Fitting a small helical binder to an L-PSP family protein

A surface that mixes aromatic rings, charged side chains and exposed backbone poses an awkward chemical problem. A binder gains by covering the greasy parts, but every polar group it buries loses water and needs a new partner. The site here, formed by helix and loop residues of an endoribonuclease L-PSP family protein from Dikarya, is such a surface.

The target sequence is: MSHLQYFNYKGFGEHQRDNYWYSQAVRVGDRIECAGQGGWDPSNGKIPADLTEEIDQAFANVELALKTAGGKGWSQVFRNTIYLVDINEEAMQAIVRNFKKWLPDHQPINTLLGVKQLGLPGMRVEIEVVAHVPESA

The starting design is a minibinder of 68 residues: VTKLEGLDDEDRRTHAAVALAMFLQMNGHGDIPDADFDRLLDKLVAFVKARGMKSISEADVAAFFASQ

Predicted structure:
Amino acid sequence: MSHLQYFNYKGFGEHQRDNYWYSQAVRVGDRIECAGQGGWDPSNGKIPADLTEEIDQAFANVELALKTAGGKGWSQVFRNTIYLVDINEEAMQAIVRNFKKWLPDHQPINTLLGVKQLGLPGMRVEIEVVAHVPESA
Amino acid sequence: VTKLEGLDDEDRRTHAAVALAMFLQMNGHGDIPDADFDRLLDKLVAFVKARGMKSISEADVAAFFASQ
């Protein structure tokens, strides 16, 4: 039995827990760490055909994973890592727009990598984050 | 393979939806409109229920499509 709490949002999250044996987030002391979030619809796993919509959804899924774990969302993120199947201007513009939208009050550290392929069919973006959740959060 | 056993109707539908989405994306149909996806999902859920299926494999989704 693990001493850590693991969290899974309904829909895609619970599907992955039951069938791929992993969780969407874990609470470790004053931190929440999230599994990489792609641009799937959290209720059914469908990935948008439009790249910008997929990126928007991936950012929203990070928010969902953090809130499912008891955090306040992106406002508590201090580190993010972004994986792109193709680093291009459209993707970078969508990412920066989302950074400004979700992070109006701080600018977390970032690593961005190009990769050949991601874990699920059709994925073009994946975002993993670490958040700090103080005791009063 | 997507497990269905032990799930209530809502969770069974959700798991079927993820299985359907993965199959469509794997086979080049990831851009299907939402209305068409929902229609296929309704049929897949009925297909699964009629057969008392405890799980959905990739082959099962393929068989569903062959039966349409």

Nothing here is measured in a lab: the structures are predictions, and every outcome is computed from them. Each mutant is made from, and compared with, the best design so far, called the parent.

At the start, the binder's first helix lies across the target's Phe12 and His15 and reaches the loops carrying Asn44, Lys46, Leu120 and Pro121. Its second helix also meets target Lys46.

The first mutant changes valine 18 to isoleucine and phenylalanine 37 to tyrosine. Val18, in the first helix, rests against target Phe12, His15 and Asn44, while Phe37, in the second, touches Asn44 and Lys46. The pair outperforms the start in silico and becomes the parent. Ile18 also reaches target Gly11 and Ser43, though its backbone hydrogen bond to Asn44 is gone, and Tyr37 keeps only Lys46. Elsewhere, binder Glu58 gains a hydrogen bond to target His15. Isoleucine's extra carbon may fill space better, but this mutant cannot separate the edits.

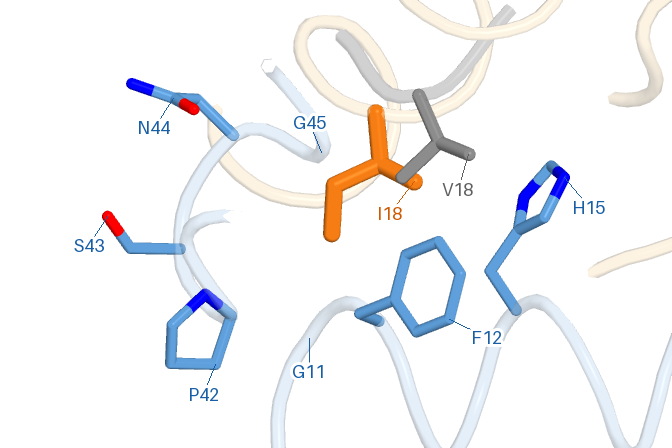
Valine 18 to isoleucine near target Phe12, His15 and Asn44, with the old side chain gray, the new one orange and target residues blue. Dashes in these pictures mark polar contacts in a single prediction; only those that persist from model to model count as bonds in the text.

In the third helix, glutamate 58 to methionine replaces a side chain that hydrogen bonds to target His15 and Tyr20. The edit is predicted to weaken binding and is dropped. The mutant has no reliable modelled pose, but methionine is probably a poor substitute for a carboxylate that accepts hydrogen bonds.

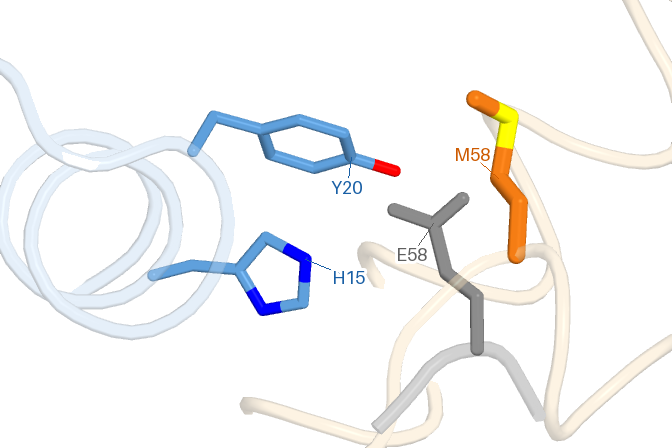
Glutamate 58 to methionine, with target His15 and Tyr20.

Next, threonine 2 to histidine comes with alanine 21 to asparagine. Thr2, in the opening loop, hydrogen bonds to target Asn19, and Ala21, in the first helix, sits against target Gly45. This mutant underperforms badly in silico and cannot be placed with confidence. Asparagine may be too bulky so near the target's backbone, although either edit could be responsible.

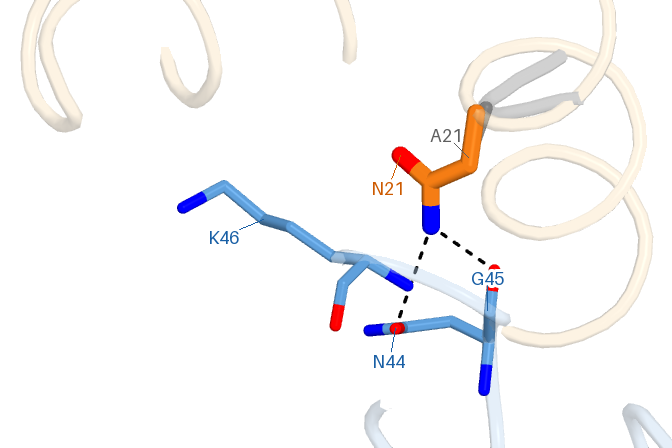
Alanine 21 to asparagine beside target Asn44, Gly45 and Lys46.

Methionine 22 to arginine alters a first-helix residue nestled among target Phe12, His15, Tyr20 and Leu120. It is predicted to impair binding. No dependable pose emerges, and the likely cost is a positive charge pushed into largely nonpolar surroundings.

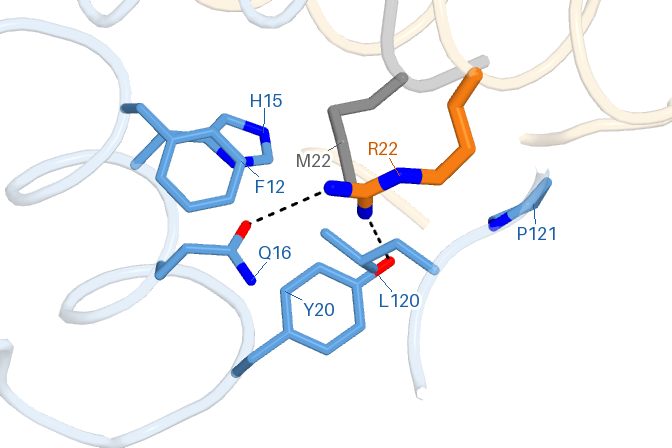
Methionine 22 to arginine among target Phe12, His15, Tyr20 and Leu120.

Another mutant combines isoleucine 18 to phenylalanine with methionine 26 to threonine. Ile18 fits between target Phe12, His15 and the Asn44 loop, while Met26, further along the helix, leans on target Pro121. The modelled interface deteriorates, leaving the binder's placement uncertain. The ring could crowd its space, or the short threonine could fall short of the proline.

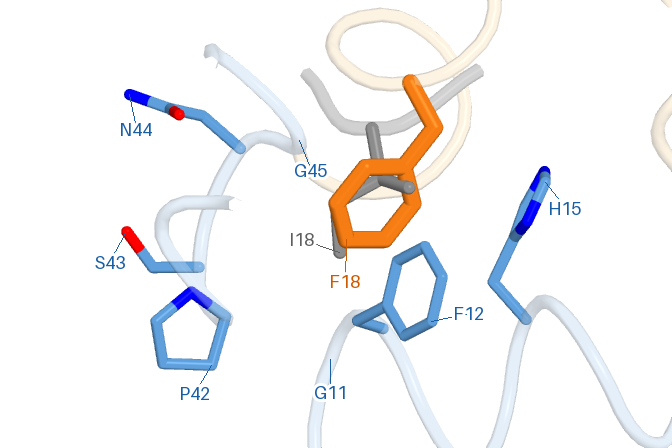
Isoleucine 18 to phenylalanine, with target Phe12, His15, Ser43 and Asn44.

Valine 1 to leucine is then paired with histidine 15 to phenylalanine. The backbone of Val1 hydrogen bonds to target Asp18 and Asn19, and the binder's His15, in the first helix, touches target Glu14. Together the edits are predicted to strengthen binding, and both are carried forward. Phe15 covers the target's His15 as well as Glu14, while Leu1 only grazes Asn19. Binder Thr2 and Lys3 regain their original hydrogen bonds to target His15 and Asn19, respectively. Broader packing by the phenyl ring is a plausible cause, though the loop's rearranged contacts may contribute.

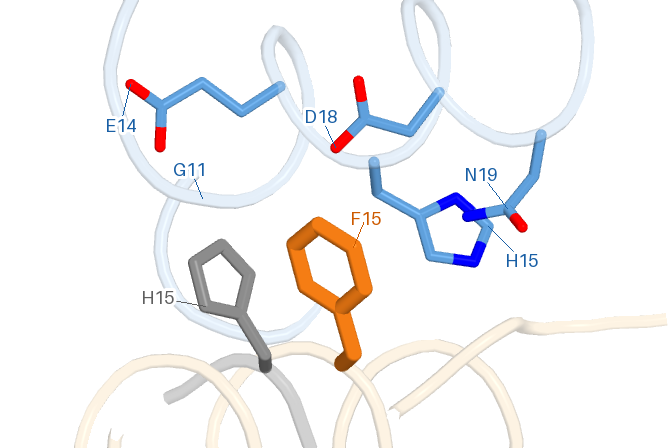
Binder histidine 15 to phenylalanine, facing target Glu14, His15 and Asp18.

Tyrosine 37 to phenylalanine reverses an earlier edit, removing the hydroxyl from a ring that lies against target Lys46. The modelled interface improves, making this the parent. Phe37 touches the same lysine, so the contacts offer no explanation, though a plain ring may better suit lysine's hydrocarbon stem. In hindsight, Ile18 was probably the useful part of the first mutant.

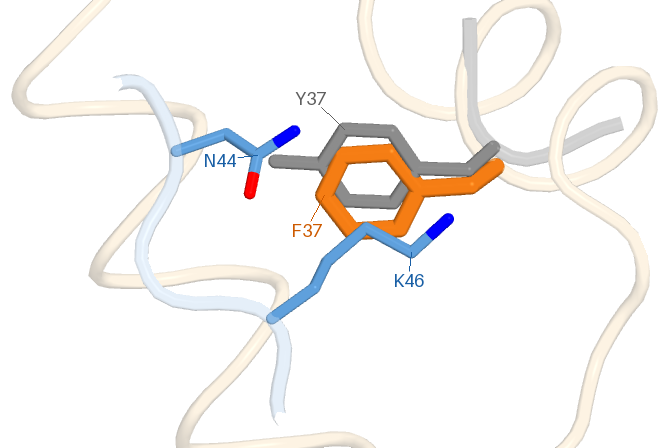
Tyrosine 37 to phenylalanine next to target Asn44 and Lys46.

Aspartate 34 to glutamate lengthens a second-helix side chain that forms a salt bridge with target Lys46. Binding is predicted to weaken sharply, and no trustworthy pose remains. Since the charge is unchanged, geometry is the likely issue: an extra methylene can put the carboxylate out of position.

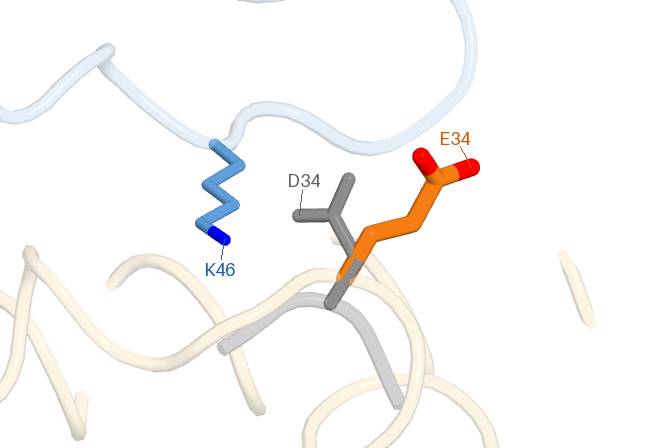
Aspartate 34 to glutamate, with target Lys46.

Isoleucine 18 to glutamate revisits the residue lodged against target Phe12, His15 and Asn44. In silico the mutant underperforms by a wide margin, with no clear docking arrangement. Burying a charge here is probably costly. Taken with the valine and phenylalanine variants, this suggests a preference for a medium-sized hydrophobic side chain.

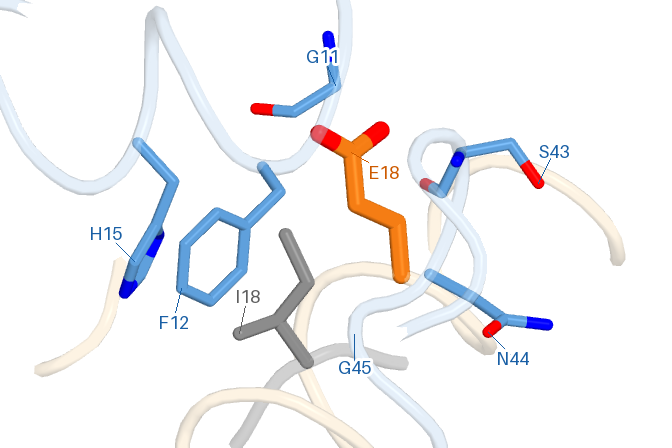
Isoleucine 18 to glutamate near target Phe12, His15 and Asn44.

Glutamate 10 to alanine trims a first-helix residue that only brushes target Lys10. Predicted binding is essentially unchanged, and the parent stays. Ala10 makes no lasting contact with the target, so the glutamate apparently contributes little.

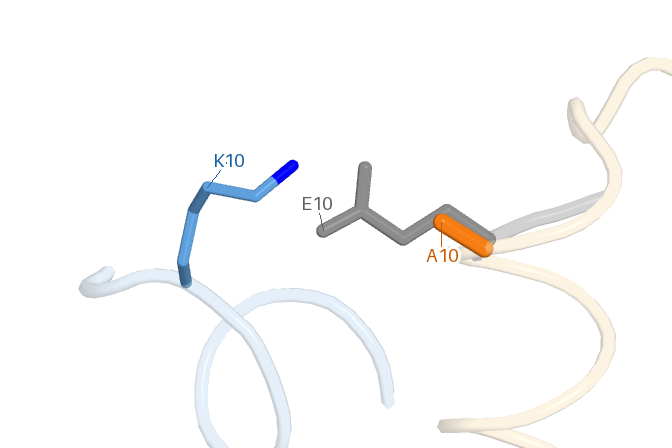
Glutamate 10 to alanine, with target Lys10.

Leucine 41 to valine shortens a second-helix residue that has no consistent contact with the target. The edit is predicted to improve binding and joins the parent. Val41 also stays off the target, but binder Phe37, a turn away, now reaches target Asn44. The smaller side chain may let the binder's helices settle differently, an indirect effect that the contacts only hint at.

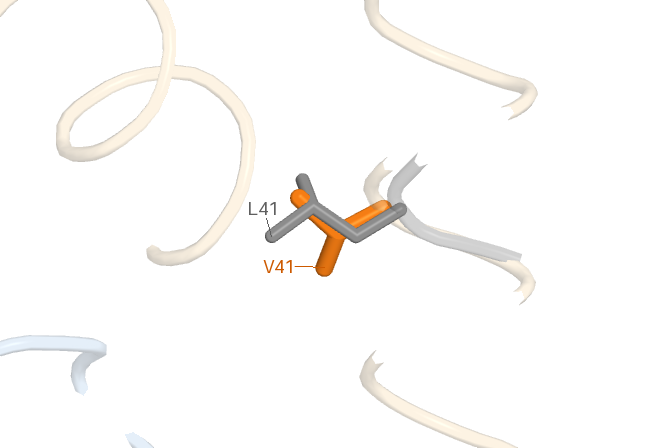
Leucine 41 to valine, with no target residue near enough to be drawn.

Alanine 17 to threonine and methionine 26 to tryptophan arrive together in the first helix, where Ala17 touches target Asn44 and Met26 touches Pro121. The mutant underperforms the parent in silico. Thr17 keeps Asn44 and Trp26 adds target Leu120, but binder Gln25 loses its packing on target Ile47 and its hydrogen bond to that residue's backbone. The added bulk from either edit may displace a contact worth more than those gained.

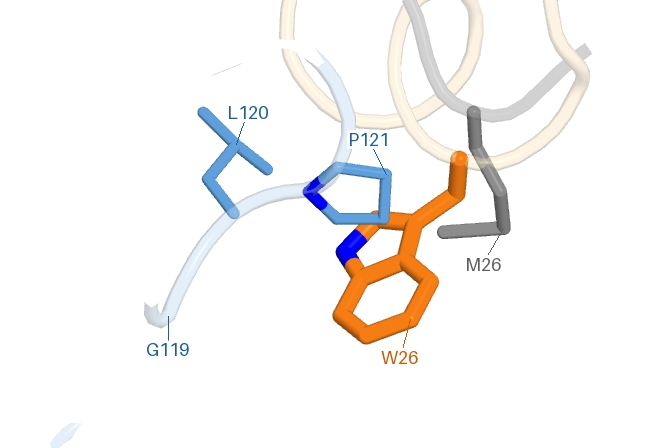
Methionine 26 to tryptophan beside target Gly119, Leu120 and Pro121.

Glutamine 25 to phenylalanine changes that same first-helix residue, which bonds to the backbone of target Ile47 and lies against Ile47 and Pro121. The modelled interface deteriorates. Phe25 spreads over target Ile47, Leu120, Gly122 and Met123, but its ring cannot make the hydrogen bond. The new packing apparently fails to replace glutamine's particular fit.

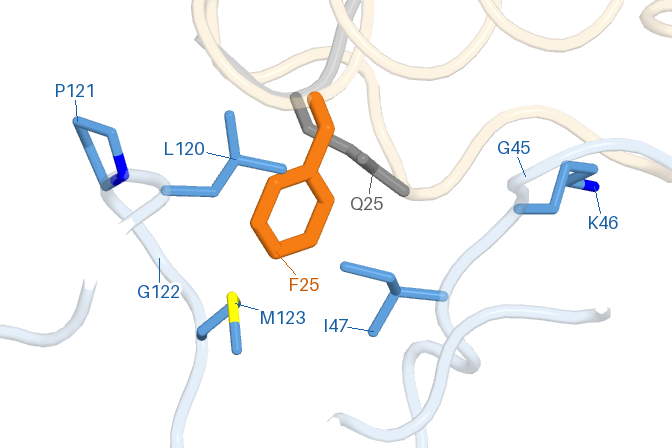
Glutamine 25 to phenylalanine among target Ile47, Leu120, Gly122 and Met123.

Glutamine 25 to tyrosine starts from the same contacts with target Ile47 and Pro121. It is predicted to impair binding severely. Tyr25 does hydrogen bond to the Ile47 backbone, and it touches target Lys46, so simply having that bond is not enough. Both aromatic replacements lose Pro121, which suggests that glutamine's slim shape and reach matter too. The contacts do not explain why tyrosine fares worse than phenylalanine.

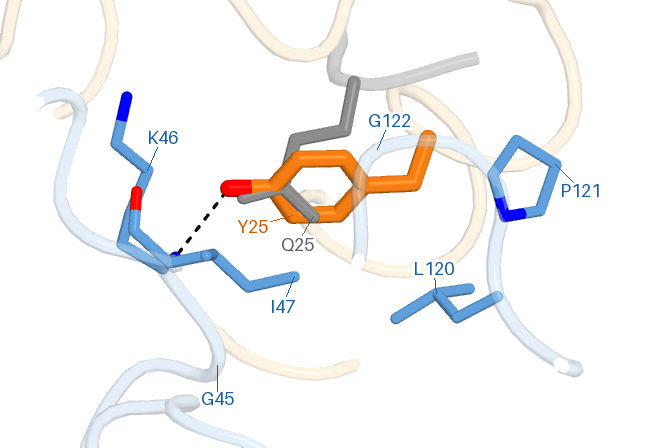
Glutamine 25 to tyrosine, with target Lys46, Ile47 and Pro121.

In the opening loop, lysine 3 to arginine swaps a residue whose backbone hydrogen bonds to target Asn19. The mutant performs about level with the parent in silico and is not kept. Arg3 makes the same bond, as expected of a contact that does not use the side chain.

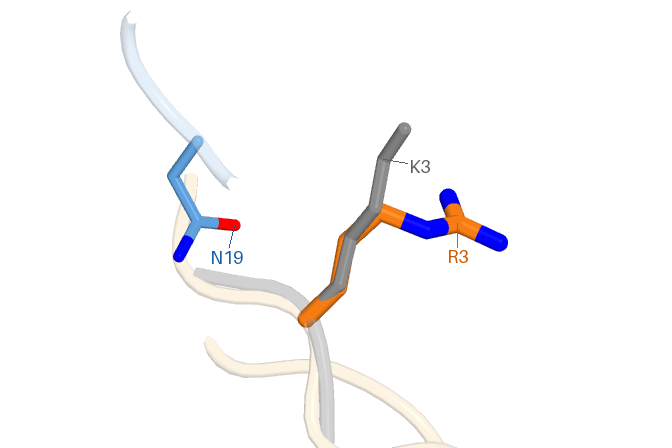
Lysine 3 to arginine near target Asn19.

Phenylalanine 15 to methionine is combined with aspartate 31 to glutamate. Phe15 covers target Glu14 and His15, while Asp31, in a loop, skims target Ala49. The modelled interface deteriorates greatly. Met15 keeps target His15 but loses Glu14, and Glu31 settles against Ala49. Loss of the broad ring is a plausible cause, but neither edit is tested alone.

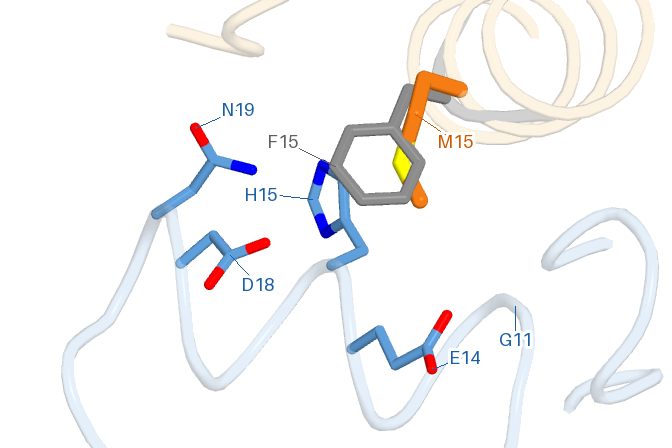
Phenylalanine 15 to methionine, facing target Glu14 and His15.

The best design overall is the parent that emerged with Val41. It carries valine 1 to leucine, histidine 15 to phenylalanine, valine 18 to isoleucine and leucine 41 to valine, with Phe37 restored. It far outperforms the start in silico, and its interface is predicted with confidence.

Its sequence is: LTKLEGLDDEDRRTFAAIALAMFLQMNGHGDIPDADFDRLVDKLVAFVKARGMKSISEADVAAFFASQ

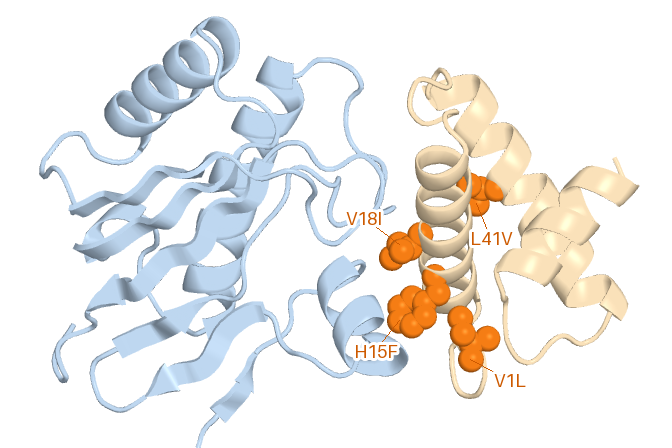
The final complex, with the target pale blue, the binder pale orange and side chains that differ from the start as orange spheres.

For this target, the predictions favor a hydrophobic stripe along the binder's first helix: a medium-sized branched residue at 18 against target Phe12, His15 and Asn44, methionine at 22 toward Leu120, and probably a phenyl ring at 15. Around it they favor well-fitted polar partners, with Gln25 at the backbone of target Ile47, the short Asp34 at Lys46 and, at least in an earlier parent, Glu58 at His15 and Tyr20. Phenylalanine is preferred to tyrosine at binder position 37, and valine to leucine at 41, while positions 3 and 10 tolerate the edits tried.

The predictions disfavor charge at binder positions 18 and 22, aromatic rings at 25 and a longer acid at 34. More tentatively, since the evidence comes from paired edits, they favor keeping alanine at 17 and 21 and methionine at 26. Extra contact area is a poor trade here when it disturbs a polar side chain that already fits.